Target, plasmid stabilization system protein from Photobacterium: MKETKLISLSTFENTTFDLIDYFSQWNDANKVIERVEKLIEQFESTVLDNPEMYPICQDIRELFGVANYRIFKSNGLKIVYRYDVSRRVVYAMLMLSDKQDMQKTLIDYCIVHK

Starting minibinder: SEKERYRKIFKAGLSAEKALRKLKRENPGNKELIAKADFKMKKARQALQYRMEGDDEKAEEAAKLALS

Structure prediction before any mutation:
Amino acid sequence: MKETKLISLSTFENTTFDLIDYFSQWNDANKVIERVEKLIEQFESTVLDNPEMYPICQDIRELFGVANYRIFKSNGLKIVYRYDVSRRVVYAMLMLSDKQDMQKTLIDYCIVHK
Amino acid sequence: SEKERYRKIFKAGLSAEKALRKLKRENPGNKELIAKADFKMKKARQALQYRMEGDDEKAEEAAKLALS
């Protein structure tokens, strides 16, 4: 059996609420939340079937020299995740928009979450 | 497991925030329901923040209230 598990890291959960707070300043908050929920559902239903199908996160490769972090993008939002092949676990690490500074966010959160 | 429990807290927080925003838009005079949804949303967010900070006691205290 090759069932892949999903684990949401605390950094993913907290960046999701930060993103909701940010976009709700200019948009209907219910629509922002629905957009986020749909992205998470798409992520869960597609990434778990093929965790290595999505592009490697080049910012993490450049900062830390590792290639097991990937990005799932949809509709201006993205989820940074890591796939542990030996354990068959996807770790959802960050929720970001395309307008956020990826490297700054990675530094601020990756060091702390370890 | 603890990660599964806090994933449940995360989803409850999203649901509570959605409910809160709908109440404020559609039933702004129902202060009791708005306060209940706001409390649940805030406790879910607090639990997730305390967990990230490593304060497991405060995280679990808030998590119980978010799920109650």

The binding outcomes below rest on predicted structures, so both were computed rather than measured.

## Trial 1: E17Q

For E17Q, the model expected binding to fall. Binder Glu17, in helix 1, had rested against target Ile33, close to the like charge of target Asp21. Removing that charge might have seemed helpful, but the variant could not be placed reliably, and the contacts did not explain why.

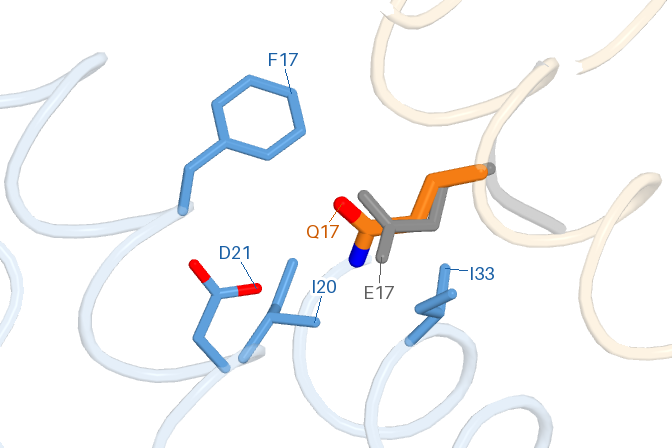
E17Q overlaid on the parent pose near target Phe17, Ile20, Asp21 and Ile33, with the old side chain gray, the new one orange and target residues blue. Dashes in these pictures mark polar contacts in a single prediction; a bond that most other predictions lack is treated as absent in the text.

## Trial 2: K3E and M52L

Together, K3E and M52L brought a predicted gain in binding, and both entered the parent sequence. Binder position 3, in helix 1, touched target Ile7 with either charge. In helix 2, Leu52 kept methionine's contacts with target Ser10, Thr11, Asn14 and Tyr109. The less flexible leucine may have suited that patch, but neither edit was tested alone.

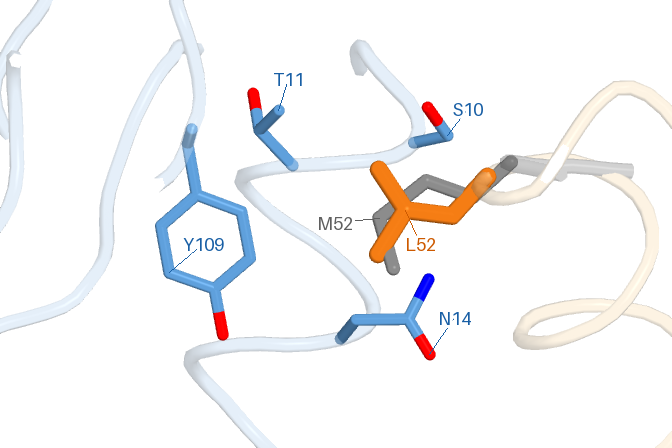
M52L beside target Ser10, Thr11, Asn14 and Tyr109.

## Trial 3: E17I

Incorporating E17I was predicted to reduce affinity sharply. Although isoleucine offered a hydrophobic partner for target Ile33, which the binder's glutamate had touched, no dependable complex emerged. Glu17 stayed.

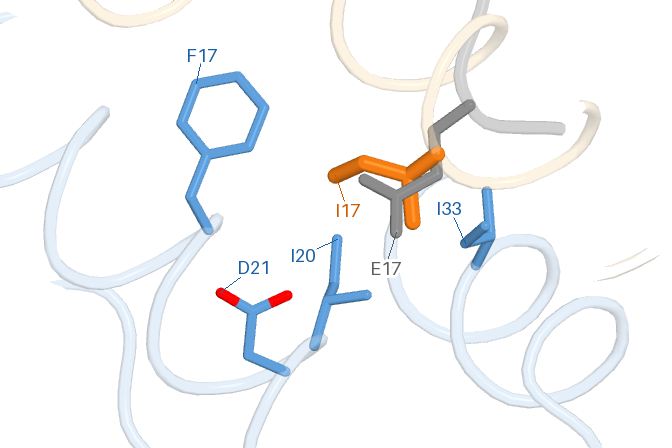
E17I near target Phe17, Ile20, Asp21 and Ile33.

## Trial 4: L48I

The L48I variant was expected to bind more tightly than the parent sequence, and it was carried forward. This helix 2 position still packed against target Glu13 and Phe17, and now reached Ser10. Its backbone hydrogen bond to target Asn14 gave way to a hydrogen bond from binder Gln49, while binder Arg51 lost its packing against target Ser10 and its salt bridge to Glu13. Isoleucine's branching near the backbone may have improved the fit enough to outweigh those losses.

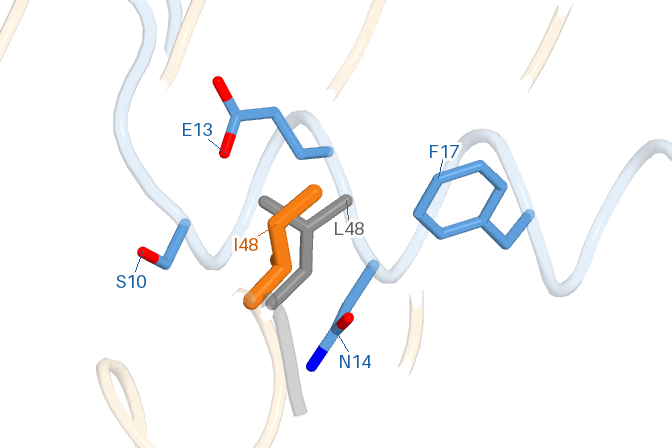
L48I among target Ser10, Glu13, Asn14 and Phe17.

## Trial 5: Q49Y

Q49Y left the binder holding the target far less tightly in the prediction. Glutamine had hydrogen-bonded to target Asn14, which tyrosine only grazed. Neighbouring binder Ile48 gained a backbone hydrogen bond to that residue but came away from target Ser10 and Phe17, suggesting that the bulky ring disturbed the seating of helix 2.

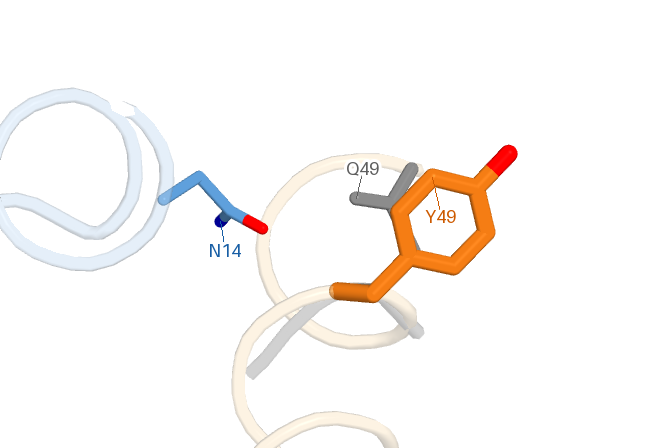
Q49Y beside target Asn14.

## Trial 6: I48N

In the modelled complex, the I48N variant bound less favorably than the parent sequence. Asparagine still touched target Glu13 and Phe17, and traded Ser10 for Asn14. New contacts formed elsewhere, but binder Gln49 lost its hydrogen bond and binder Leu52 left target Tyr109. A polar amide was probably a poorer partner than isoleucine for the target's Phe17 ring.

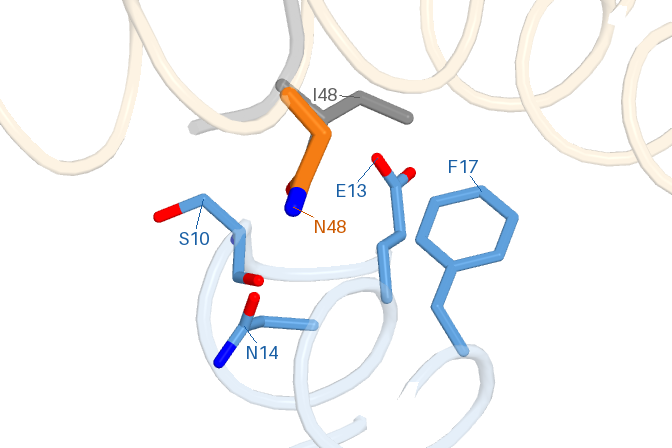
I48N among target Ser10, Glu13, Asn14 and Phe17.

## Trial 7: I48R and L52N

For I48R with L52N, the model expected binding to fall steeply. Binder Arg48 retained only target Phe17, binder Asn52 retained only target Ser10, and the hydrogen bond to target Asn14 disappeared. New helix 1 contacts did not compensate. Making two hydrophobic positions polar likely loosened helix 2, though the cost of each was not separable.

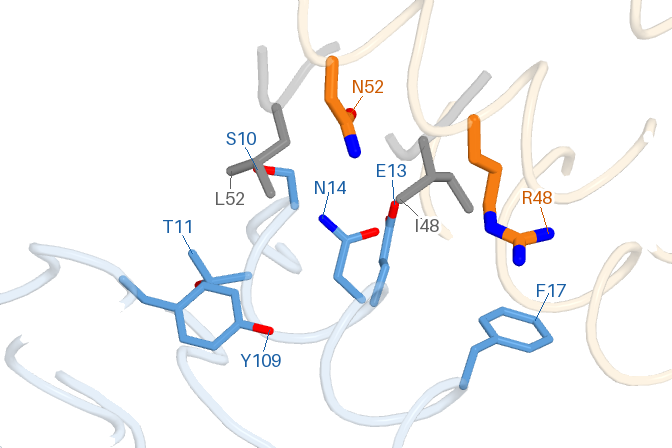
I48R and L52N with target Ser10, Thr11, Glu13, Asn14, Phe17 and Tyr109.

## Trial 8: F10A and R25H

The computed consequence of F10A and R25H, both in helix 1, was a large loss of binding. Binder Phe10 had nestled among target Phe12, Glu13, Thr16, Phe17 and Ile40, whereas binder Arg25 had only brushed target Asp28 and Asn30. The binder moved to another pose, with its Ala10 against target Ile111 and its His25 lacking a stable partner. Losing the aromatic ring was the likelier cause, but it was not isolated.

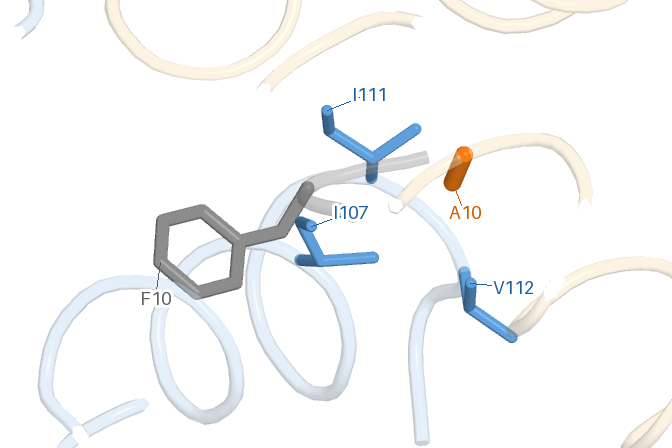
F10A near target Ile107, Ile111 and Val112, with the parent binder overlaid on the variant's pose.

## Trial 9: L14E

Incorporating L14E greatly reduced predicted affinity. Binder Leu14, one helical turn from Phe10, had lain against target Phe17. Glutamate made no lasting contact, and the binder sat differently, plausibly because burying a charge against that ring was costly.

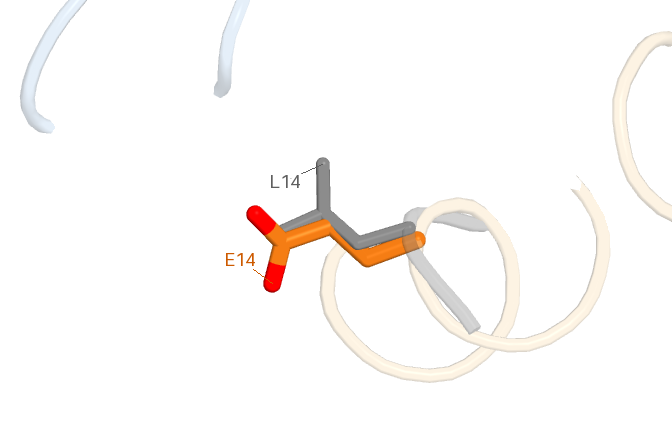
L14E, with the parent binder overlaid on the variant's pose and no target residue close enough to draw.

## Trial 10: Y6M and R45K

The variant with Y6M and R45K was expected to bind more weakly than the parent sequence. Binder position 6 skimmed target Glu13 either way. In helix 2, Lys45 kept arginine's contact with target Phe17 but lost the salt bridge to target Asp21, which paired with binder Arg21 instead. Binder Leu52 also left target Tyr109. Arginine's longer reach may have mattered, although Y6M could have contributed.

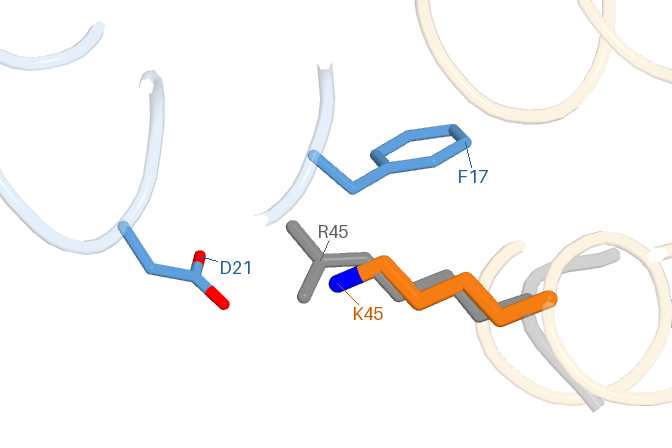
R45K beside target Phe17 and Asp21.

## Trial 11: E17V

E17V left the binder with a much looser predicted hold on the target. With valine replacing the glutamate beside target Ile33 and Asp21, the model found no convincing placement. A smaller branched hydrophobic residue thus fared much as isoleucine had.

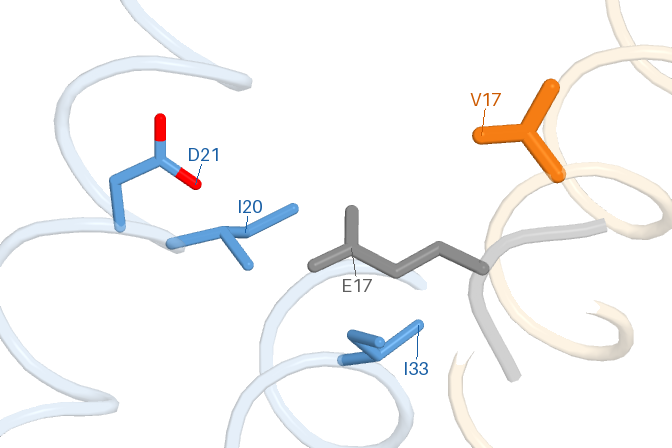
E17V overlaid on the parent pose near target Ile20, Asp21 and Ile33.

## Trial 12: K18L and R51L

As modelled, the variant with K18L and R51L bound far less favorably than the parent sequence, and its pose was uncertain. Binder Lys18, in helix 1, had packed against target Ile33 and formed a salt bridge with Glu37, which leucine could not do. Binder Arg51 had scarcely reached target Ser10. That pointed toward K18L as the cause, without proving it.

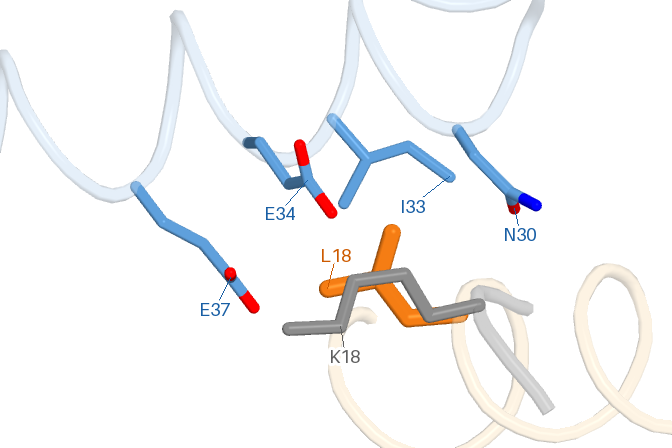
K18L overlaid on the parent pose near target Asn30, Ile33, Glu34 and Glu37.

## Trial 13: E17W and K22H

For E17W with K22H, the model expected binding to drop sharply. Binder Glu17 had contacted target Ile33, while binder Lys22 had only glanced off target Asn30. The variant had no trustworthy pose to interpret. The result echoed the other replacements of Glu17, though K22H may have shared the cost.

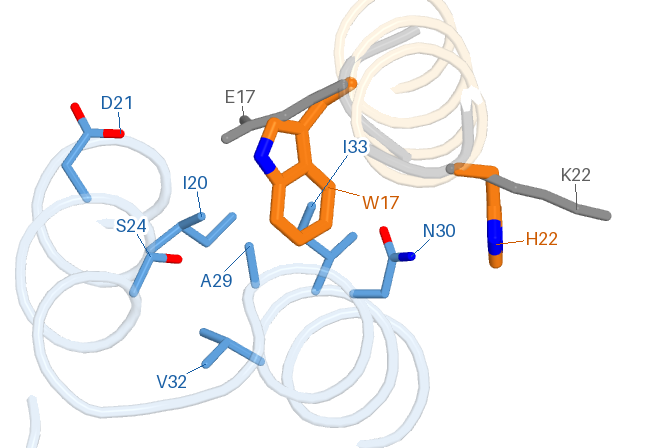
E17W and K22H overlaid on the parent pose near target Ile20, Asp21, Ser24, Ala29, Asn30, Val32 and Ile33.

## Trial 14: R7Y

R7Y produced a large predicted gain in binding and joined the parent sequence. Binder Arg7, in helix 1, had formed a salt bridge with target Glu44. Tyrosine hydrogen-bonded to the same residue and added packing against Leu6 and Ser8 on the target's strand. Its ring apparently supplied extra surface while its hydroxyl preserved a polar link, and binder Lys11 still paired with the charge on target Glu44.

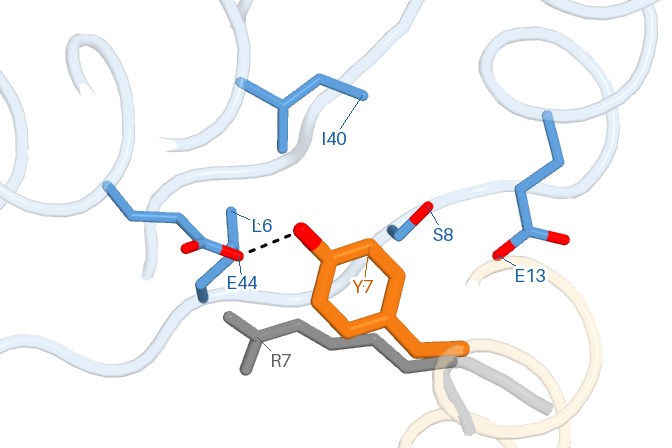
R7Y among target Leu6, Ser8, Glu13, Ile40 and Glu44.

## Trial 15: Y6H and R45D

Incorporating Y6H and R45D was predicted to reduce affinity severely, leaving no reliable pose. Binder Tyr6 had made only marginal contact with target Glu13, but binder Arg45 had engaged target Phe17 and Asp21. A short, acidic replacement probably gave up packing and repelled Asp21, though position 6 again changed alongside it.

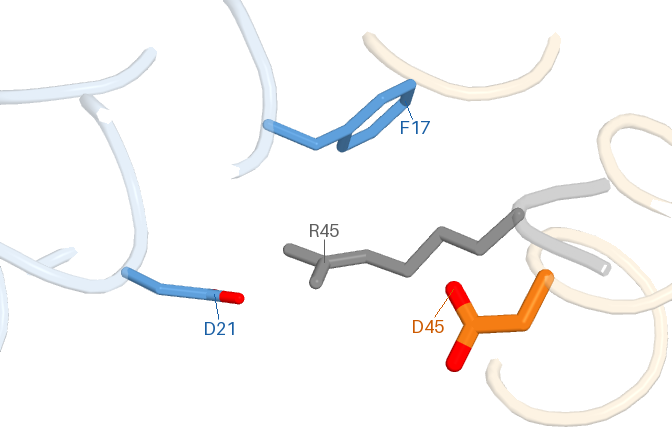
R45D beside target Phe17 and Asp21.

## Trial 16: Q49S

The Q49S variant was expected to bind about as tightly as the parent sequence, which was retained. Serine lost the hydrogen bond to target Asn14 and found no consistent partner, while binder Tyr7 added packing against target Glu44. The hydrogen bond therefore seemed dispensable, making bulk the likelier problem with Q49Y.

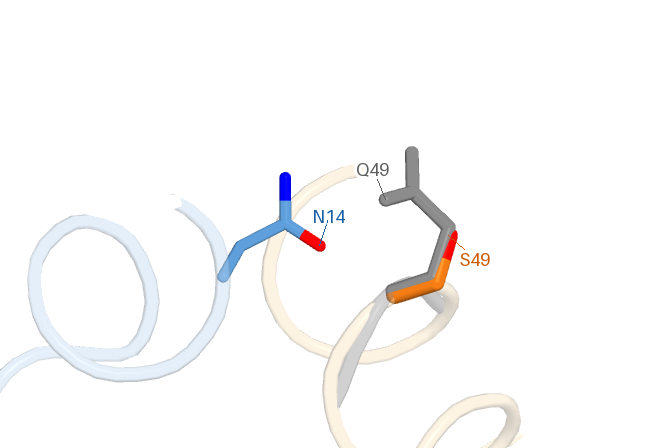
Q49S beside target Asn14.

## The final design and the target's preferences

The best design was the trial 14 variant, which carried K3E, R7Y, L48I and M52L. It had a confidently modelled interface and was predicted to bind far better than the start.

Final sequence: SEEERYYKIFKAGLSAEKALRKLKRENPGNKELIAKADFKMKKARQAIQYRLEGDDEKAEEAAKLALS

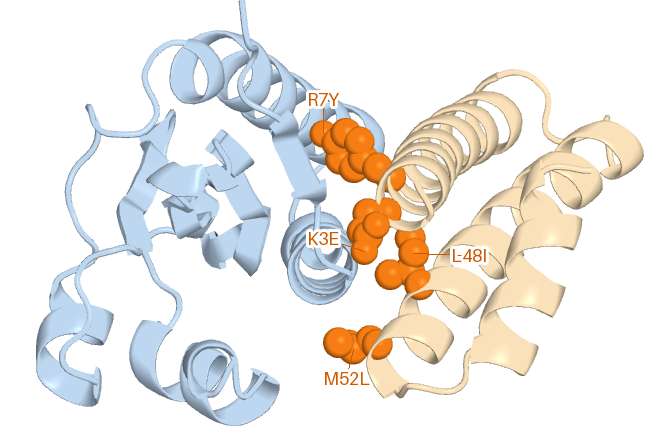
The whole final complex, with the target pale blue, the binder pale orange and side chains that differ from the start as orange spheres.

The predictions favored a hydrophobic core around target Phe17, built from an aromatic residue at binder position 10, leucine at 14 and isoleucine at 48. Binder Tyr7 extended the interface onto the target's strand while hydrogen-bonding to target Glu44. Binder Leu52 and Glu3 were favored as a pair.

Around that core, the predictions favored keeping positive side chains opposite the target's acids: binder Lys18 at target Glu37 and binder Arg45 at target Asp21, both judged only from paired edits. Binder Lys11 played a similar role at target Glu44 but was never varied. Binder position 49 accepted glutamine or serine.

The predictions argued against a charge at binder position 14, polar residues at 48 and a bulky ring at 49. They also favored leaving binder Glu17 alone: despite the like charge nearby, every variant that replaced it was expected to bind worse.